# An antibody Fv against LSm8

The target is the eukaryotic U6 snRNA-associated Sm-like protein LSm8.

Target sequence: MTQTLESFINKVISVITGDGRNIVGLMKGFDQTINLVLEDSHERVFSEDAGVEQIPLGLYIVRGDNVAVIGELDEDLDKRLDFSKMKAPPLGPVWVHM

Starting Fv, with heavy (H:) and light (L:) chains each numbered sequentially: VH: EVQLVQSGPELKKPGASVKVSCKASGYTFTSYAINWVRQAPGQGLEWMGWIQADNGKPTYADDFKGRFVFSLDTSVSTAYLQISSLKAEDTAVYYCERISSDENWGQGTLVTVSS VL: DIQVTQSPSSLSASVGDRVTITCITSTDAGGLLNWYQQKPGKVPKLLISGAFFLLPGVPSRFSGSGSGTDFTLTISSLQPEDVATYYCLQKLGYTWTFGQGTKVEIK

In silico complex, binder last:
């Protein structure tokens, strides 16, 4: 199923950037080049040794050329996750092979 | 409406301690981290660190690890900055700020350290 | 440890002049560079987020550009009310770093 960016407006979304970062925030707008305006955002930082760290960002603009994946966050499920116990290697740069 | 109201100016002697308060209103206090920023007279802004309001976990800039302690009282929606062993170079305006899209700043608290 | 070098430290220009302020970060800022205006005796005010996004209510003569390590704030036509000190803020990882500020004055 393909969603338009308009369907993400006023939704909490999770964005994976081209350099492998996970940014979560309330999407308030976008433009023709897919620059995204995220309100009250934070970055989720994964590591093998510690739980997920959440770095507050506030208003954050994701540049369209750095957007790899966009998805709506399931907020009810997300609230039940214990980030202190979630350990994984950080995602590196996101590459697509043909 | 979101407001951050800081405690009034402080005049202290070297070696004393001070506790600056930052009372928040108009939003769910535990949903936003609180930033602390210092500005010495005639100088630029210095980021001191933040405290996460949901768990009370502080993050300090390197220059502010030690005598500077962030804390919270969620029952009164208030963040605190405590500075111990005050030095003359601690004379500055101290701002709290909610890390949010709306950019809510407290009015600043002048702490003067003078012998 | 991320370094942020802001230039110039001060400038003086006439009303109507184009003004350019530069921030250079020691590592890729990931688009996490904000611009603030602070008028004397006032709290800082966010003008631009994410290097280019102009906040609501900010006059359109203000613009931001840049990516990677080089960022610019431009005032296309300086006005008397723009007299202030301007700061960039790099927000990457667990540390935030302000530039040292640029004081803008009218000749």
């Amino acid at each position: 199923m393909t969603q338009t960016l308009e369907s993400f407006i006023n939704k909490v979304i999770s964005v994976i950037t081209g350099d492998g970062r996970n940014i979560v925030g309330l999407m308030k707008g976008f433009d023709q080049t897919i620059n995204l305006v995220l309100e009250d955002s934070h970055e989720r930082v994964f590591s093998e040794d510690a739980g997920v760290e959440q770095i507050p960002l506030g208003l954050y603009i994701v540049r369209g050329d750095n957007v790899a994946v966009i998805g709506e966050l399931d907020e009810d499920l997300d609230k039940r996750l214990d980030f202190s116990k979630m350990k994984a290697p950080p995602l590196g740069p996101v590459w697509v092979h043909m | 409406e979101v407001q951050l109201v800081q405690s009034g100016p402080e005049l202290k002697k070297p070696g004393a301690s001070v506790k600056v308060s930052c009372k928040a209103s108009g939003y769910t206090f535990t949903s936003y981290a609180i930033n602390w920023v210092r500005q010495a007279p005639g100088q630029g802004l210095e980021w001191m660190g933040w405290i996460q309001a949901d768990n009370g976990k502080p993050t300090y800039a390197d220059d502010f690890k030690g005598r500077f302690v962030f804390s919270l009282d969620t029952s009164v929606s208030t963040a605190y900055l405590q500075i111990s062993s005050l030095k003359a170079e601690d004379t500055a305006v101290y701002y709290c700020e909610r890390i949010s899209s709306d950019e809510n700043w407290g009015q600043g608290t002048l702490v003067t350290v003078s012998s | 440890d991320i370094q942020v070098t802001q230039s110039p430290s001060s400038l003086s220009a006439s009303v109507g002049d184009r003004v350019t302020i530069t921030c250079i970060t020691s590592t890729d800022a990931g688009g996490l560079l904000n611009w603030y205006q602070q008028k004397p005796g006032k709290v800082p005010k966010l003008l631009i987020s994410g290097a280019f996004f102009l906040l609501p209510g900010v006059p359109s003569r203000f613009s931001g550009s840049g990516s990677g390590t080089d960022f610019t704030l431009t005032i296309s036509s300086l006005q008397p009310e723009d007299v202030a000190t301007y700061y960039c803020l790099q927000k990457l990882g667990y540390t935030w770093t302000f530039g040292q500020g640029t004081k803008v004055e009218i000749k």

All structures here are computed, as is every verdict on whether a substitution strengthens, weakens or maintains binding; nothing is measured.

## CDR-L2 and the CDR3 loops

The first design puts tyrosine in place of L:Phe53, in CDR-L2, and predicted affinity rises. Both rings lie against the target's Val37, Leu59 and Ile61, so the contacts do not explain the gain. Possibly the hydroxyl suits a partly exposed edge while the ring keeps the hydrophobic patch covered. This design becomes the incumbent, the best so far and the basis for further substitutions.

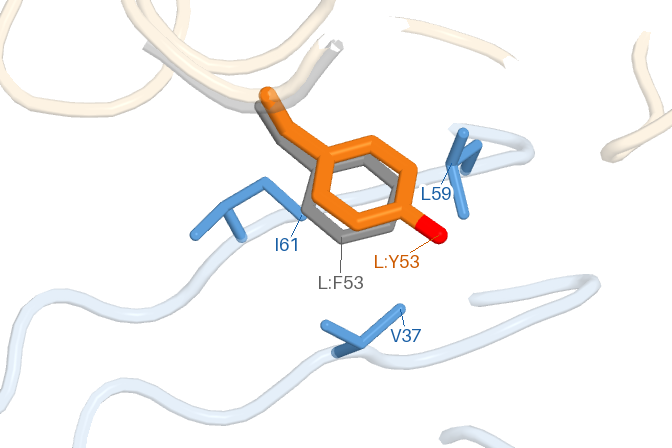
Tyrosine (orange, new) in place of L:Phe53 (gray, old), with the target's Val37, Leu59 and Ile61 in blue. Only one of the repeated predictions is pictured each time, with dashes for its possible hydrogen bonds; only those that persist from model to model count as bonds in the text.

With leucine in place of H:Ile99, in CDR-H3, predicted affinity falls sharply. The isoleucine rests against the target's Pro56 and Leu57, whereas the variant cannot be placed reliably enough to read its contacts. Since the two side chains are isomers, I suspect that isoleucine's beta-branched shape matters, either for the fit or for the loop's conformation. H:Ile99 stays.

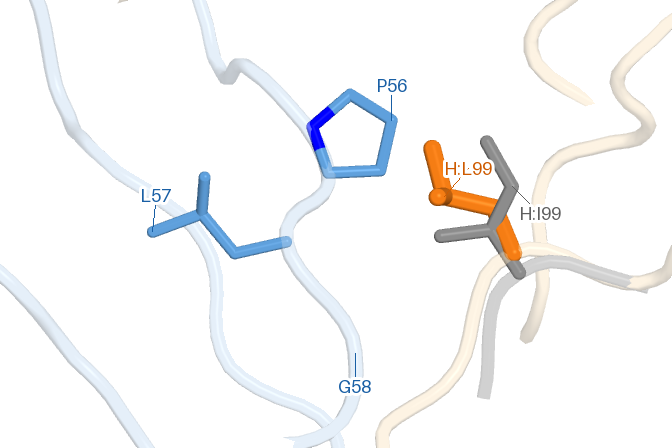
Leucine in place of H:Ile99, overlaid on the earlier design's pose, near the target's Pro56, Leu57 and Gly58.

Arginine in place of L:Gly93, in CDR-L3, is predicted to be beneficial. The glycine only grazes the target's Ile55. Arginine reaches out to form a salt bridge with Glu43 and lies against Val45 on the same target strand. A long aliphatic stem with a positive tip suits these neighbors, which probably accounts for the gain. L:Arg93 joins the incumbent.

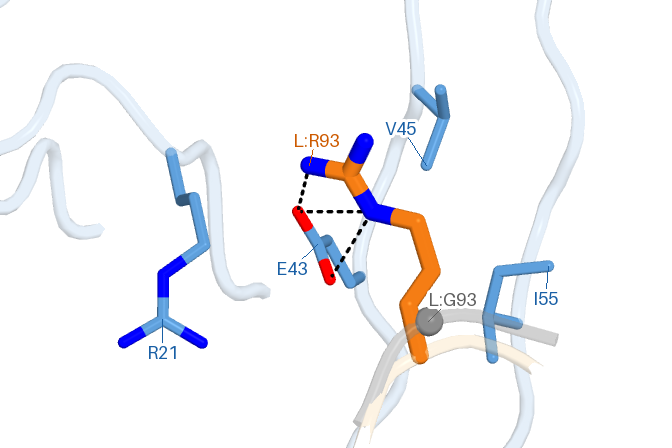
Arginine in place of L:Gly93, with the target's Arg21, Glu43, Val45 and Ile55.

Back in CDR-L2, tryptophan in place of L:Phe52 leaves predicted affinity about the same. The indole meets the target's Asn35 and Ile61, just as the phenyl ring does. There seems to be room for a larger aromatic but little more for it to engage, and phenylalanine is retained.

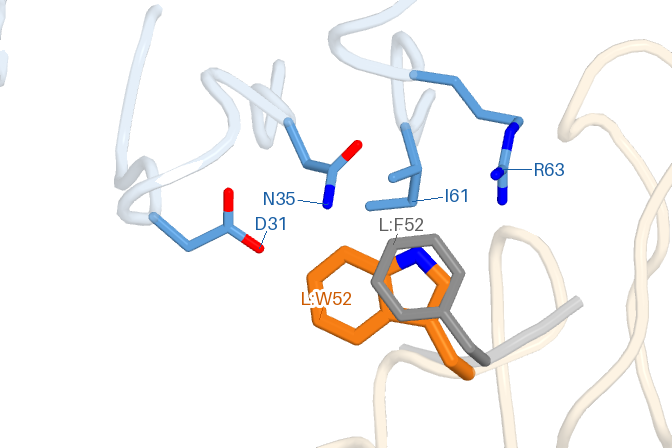
Tryptophan in place of L:Phe52, with the target's Asp31, Asn35, Ile61 and Arg63.

The next design combines proline in place of L:Phe52 with isoleucine in place of L:Tyr94, in CDR-L3, and is expected to be a weaker binder. Proline gives up the target's Asn35 and Ile61 for a glancing contact with Asp31. Isoleucine loses the tyrosine's hydrogen bond and packing with the target's Glu53, and only brushes Ile55.

Elsewhere, L:Asp28 gains a salt bridge to the target's Arg63 and L:Arg93 settles against Glu43, evidently without making up the difference. Losing aromatic surface is a plausible cause, though the blame cannot be divided between the substitutions. Neither is kept.

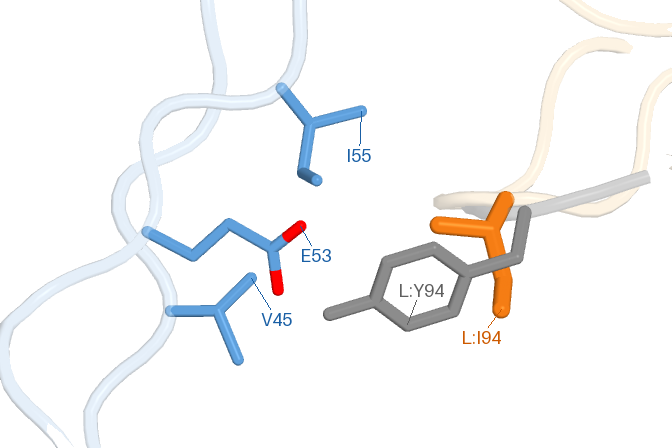
Isoleucine in place of L:Tyr94, with the target's Val45, Glu53 and Ile55.

## Around the target's Pro56 and Tyr60

Leucine in place of H:Gln52, in CDR-H2, together with glycine in place of L:Leu32, in CDR-L1, is favored by the calculation. The glutamine's hydrogen bond to the backbone of the target's Gln54 gives way to nonpolar contact between leucine and Pro56. Glycine surrenders most of the old contact with the target's Tyr60, and L:Arg93 adds packing against Glu43.

Covering the proline ring may be worth more than an exposed hydrogen bond, or removing L:Leu32 may relieve crowding. Neither substitution is tested alone, so the credit is shared, and both enter the incumbent.

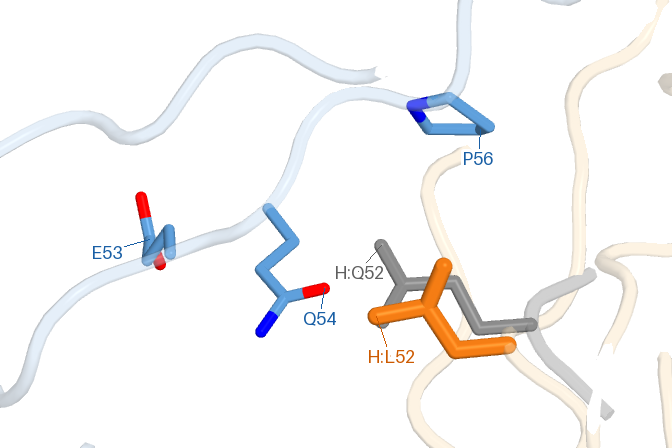
Leucine in place of H:Gln52, with the target's Glu53, Gln54 and Pro56.

Arginine in place of the new H:Leu52 is predicted to be neutral. It leaves the target's Pro56 and makes only slight contact with Gln54, forming no salt bridge to nearby Glu53. That the leucine contact can go so cheaply warns against crediting it with the previous gain. The incumbent keeps leucine.

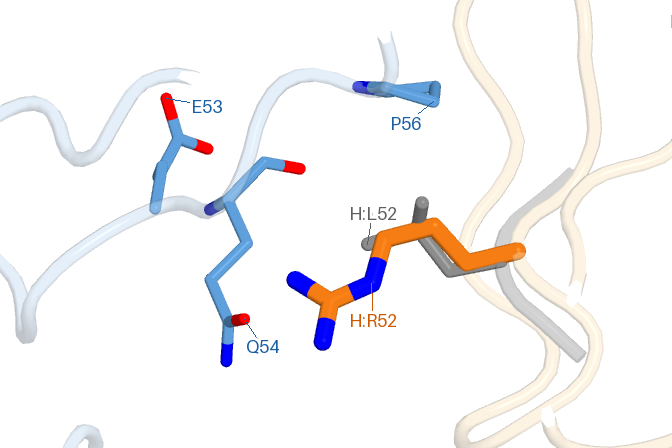
Arginine in place of H:Leu52, with the target's Glu53, Gln54 and Pro56.

## The target's Asp40 loop and Leu57–Ile61 stretch

With aspartate in place of H:Ser101, in CDR-H3, and glutamate in place of L:Gly50, in CDR-L2, predicted affinity is much lower. The serine lies against the target's Glu39 and hydrogen-bonds to Asp40, using both side-chain and backbone atoms. Aspartate contacts the target's Glu39 and Leu59 but loses those bonds and brings negative charge close to Glu39 and Asp40. Glutamate presses against the target's Tyr60 and Ile61, where glycine only skims Ile61.

Other contacts disappear too: H:Ile99 with the target's Leu57, L:Phe52 with Asn35, and the hydrogen bond from framework residue L:Ser49 to the Leu59 backbone. Repulsion and crowding could both contribute, and the pair is dropped.

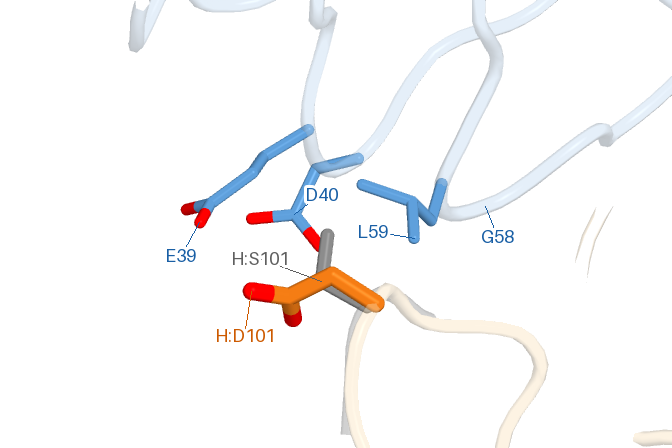
Aspartate in place of H:Ser101, with the target's Glu39, Asp40, Gly58 and Leu59.

On its own, leucine in place of L:Gly50 is also strongly disfavored by the calculation. It makes a seemingly suitable hydrophobic contact with the target's Ile61, yet H:Ile99, L:Phe52 and L:Ser49 lose the same interactions as before. L:Arg93 now meets the target's Ile55 and approaches the like-charged Arg21.

Because charged and nonpolar side chains accompany the same losses, I infer that bulk here pushes the partners out of register. Glycine stays, and the aspartate's share in the preceding drop remains uncertain.

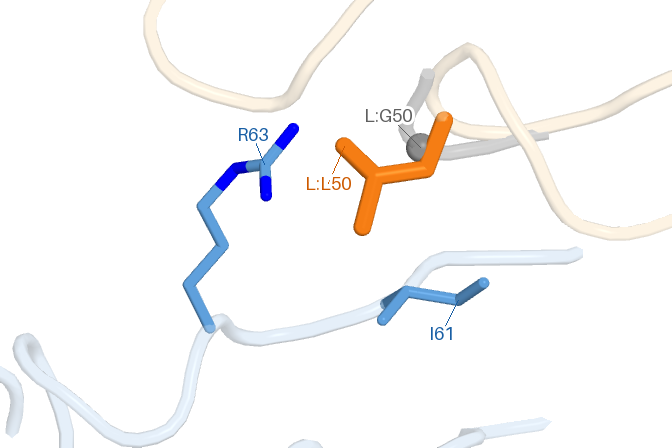
Leucine in place of L:Gly50, with the target's Ile61 and Arg63.

## CDR-L3 and CDR-L1

Predicted affinity holds steady with leucine in place of L:Lys91, in CDR-L3. The lysine hydrogen-bonds to the backbone of the target's Leu57, while leucine makes only marginal contact with that residue. The bond may do little more than repay the cost of stripping water from a charged amine. Lysine is carried forward.

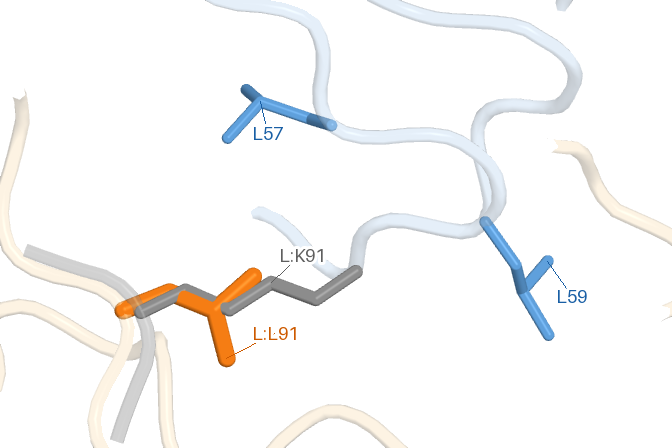
Leucine in place of L:Lys91, with the target's Leu57 and Leu59.

Serine in place of L:Tyr94 is likewise predicted to be neutral. Its hydroxyl preserves the hydrogen bond to the target's Glu53, but the contact with Ile55 goes. H:Lys57 also loses its salt bridge to Glu53, and L:Arg93 moves near the target's Arg21. This edge of the interface appears forgiving, with no clear need for the ring. The incumbent is unchanged.

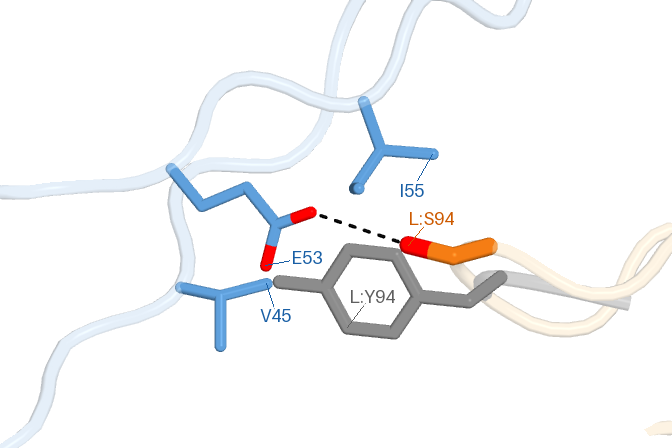
Serine in place of L:Tyr94, with the target's Val45, Glu53 and Ile55.

A design carrying tyrosine in place of L:Gly31, in CDR-L1, and glutamine in place of L:Arg93 is expected to be a far weaker binder. Where glycine lightly meets the target's Tyr60 and Ile61, tyrosine lies along Arg63 and hydrogen-bonds to it. Glutamine reduces the salt bridge with the target's Glu43 to a hydrogen bond and trades Val45 for Ile55.

Given the arginine's earlier predicted benefit, its loss is a likely contributor, although the bulky tyrosine may also be costly. Both substitutions are discarded.

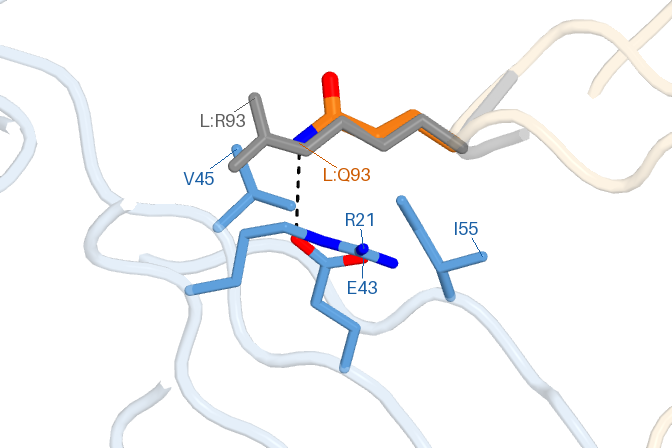
Glutamine in place of L:Arg93, with the target's Arg21, Glu43, Val45 and Ile55.

Threonine in place of L:Gly31 makes no appreciable difference to predicted affinity. It hydrogen-bonds to the backbone of the target's Ile61 and contacts Ile61 and Arg63, while L:Arg93 again comes near Arg21. The added contacts may be offset by that repulsion or by lost backbone freedom. A small side chain is tolerated here, but glycine remains.

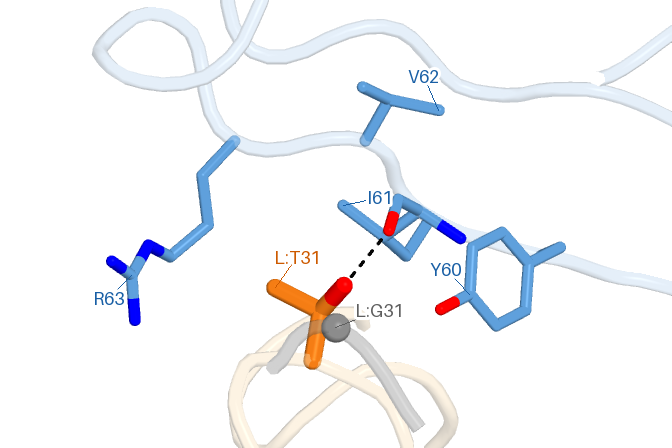
Threonine in place of L:Gly31, with the target's Tyr60, Ile61, Val62 and Arg63.

One position along, alanine in place of L:Gly30 is neither favored nor disfavored by the calculation. Neither residue keeps a persistent contact with the target, so the methyl group presumably has nothing to act on. It is not adopted.

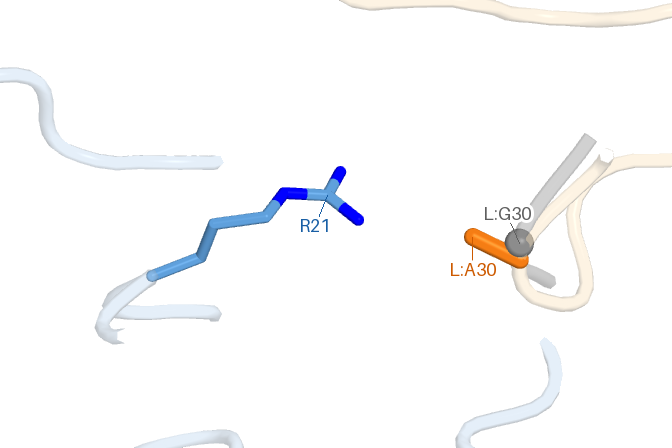
Alanine in place of L:Gly30, with the target's Arg21.

## The polar rim

With arginine in place of H:Tyr32, in CDR-H1, predicted affinity is essentially unchanged. Both side chains lie against the target's Asp40, and a salt bridge replaces the tyrosine's hydrogen bond. The carboxylate seems about equally well served by either partner, perhaps because water screens the extra charge. Tyrosine stays.

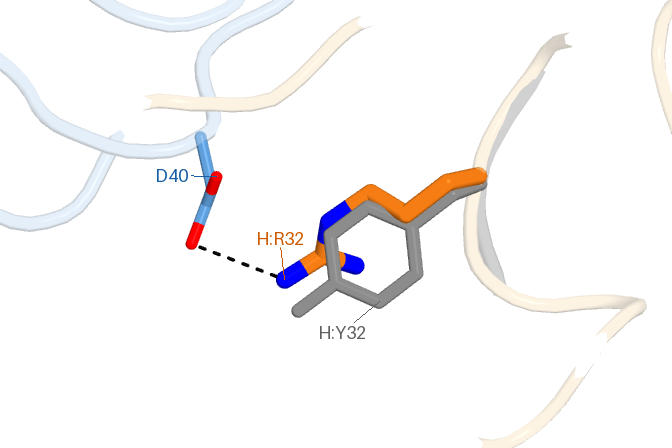
Arginine in place of H:Tyr32, with the target's Asp40.

Methionine in place of L:Tyr94 is predicted to be neutral as well. It cannot keep the hydrogen bond to the target's Glu53, but its flexible chain contacts both Glu53 and Ile55. Serine keeps the bond and methionine the packing, so neither interaction looks indispensable by itself. The earlier isoleucine keeps little of either, but its effect is entangled with that of L:Pro52. The incumbent retains tyrosine.

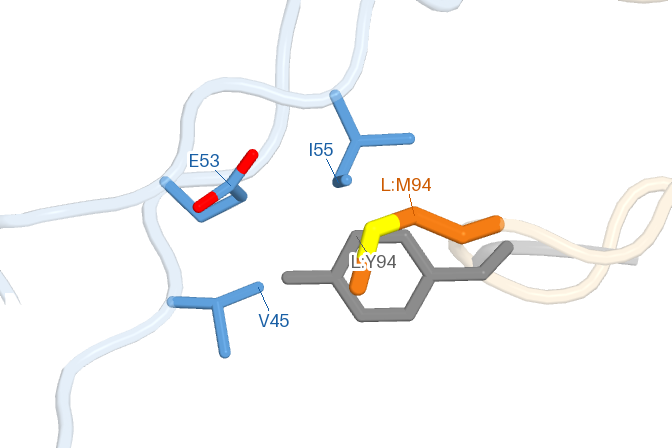
Methionine in place of L:Tyr94, with the target's Val45, Glu53 and Ile55.

Arginine in place of H:Lys57, in CDR-H2, paired with tyrosine in place of L:Gly30, leaves predicted affinity roughly where it was. Arginine maintains the salt bridge to the target's Glu53. Tyrosine brings a previously idle position against the target's Asp19 and Arg21, with backbone hydrogen bonding to Arg21 and Tyr60. Why these additions bring no net gain is not evident from the contacts, and neither substitution is kept.

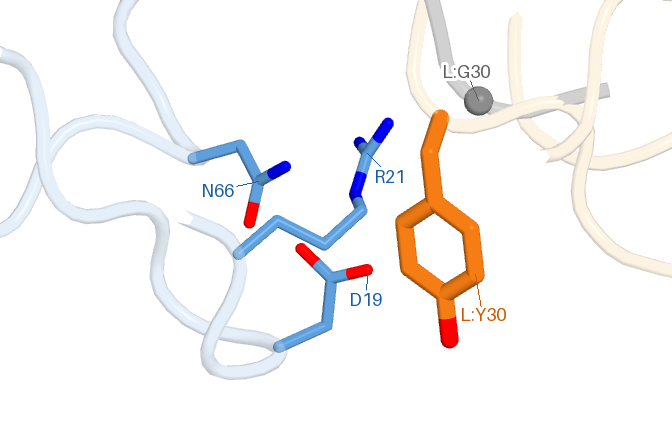
Tyrosine in place of L:Gly30, with the target's Asp19, Arg21 and Asn66.

## The whole interface

The best design overall carries H:Leu52, L:Gly32, L:Tyr53 and L:Arg93. Its predicted affinity is far higher than that of the starting Fv, though confidence in the modelled interface is only moderate.

Final sequences: VH: EVQLVQSGPELKKPGASVKVSCKASGYTFTSYAINWVRQAPGQGLEWMGWILADNGKPTYADDFKGRFVFSLDTSVSTAYLQISSLKAEDTAVYYCERISSDENWGQGTLVTVSS VL: DIQVTQSPSSLSASVGDRVTITCITSTDAGGGLNWYQQKPGKVPKLLISGAFYLLPGVPSRFSGSGSGTDFTLTISSLQPEDVATYYCLQKLRYTWTFGQGTKVEIK

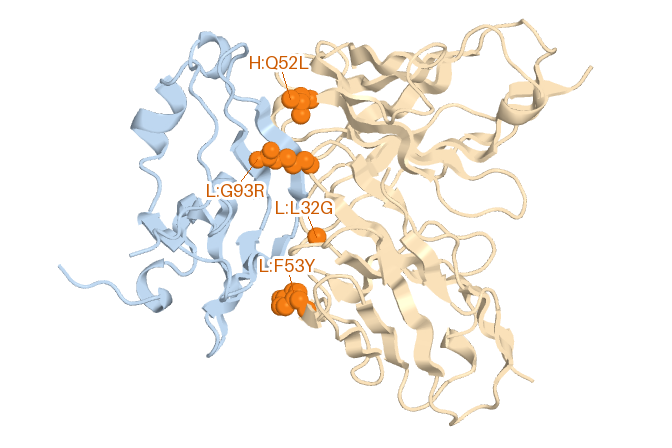
The final complex, with the target in pale blue, the Fv in pale orange and the side chains that differ from the start as orange spheres.

The predictions favor a close hydrophobic fit along the target's Ile55–Ile61 stretch. H:Ala33, H:Trp50, H:Leu52 and H:Ile99 gather around Pro56, and the isoleucine is preferred even to leucine. Across the target's Val37, Leu59 and Ile61, the calculation favors L:Tyr53, supported by L:Leu55, the backbone bond made by L:Ser49, and either phenylalanine or tryptophan at L:52. Glycine at L:50 appears to let these surfaces meet.

Around that core, the target's acidic residues are best met with positive or hydrogen-bonding side chains. The clearest predicted benefit comes from L:Arg93 spanning Glu43 and Val45. Asp40 is served by the small hydroxyl of H:Ser101 and by tyrosine or arginine at H:32, while H:Lys57 and L:Tyr94, facing Glu53, tolerate replacement.

The calculations argue against bulk at L:50 and reshaping H:Ile99. Less certainly, since the evidence comes from paired substitutions, they discourage an acid beside the target's Glu39 and Asp40, giving up the charge at L:93, and removing the rings at L:52 and L:94 together. Extra CDR-L1 contacts at the rim bring no predicted gain in these designs.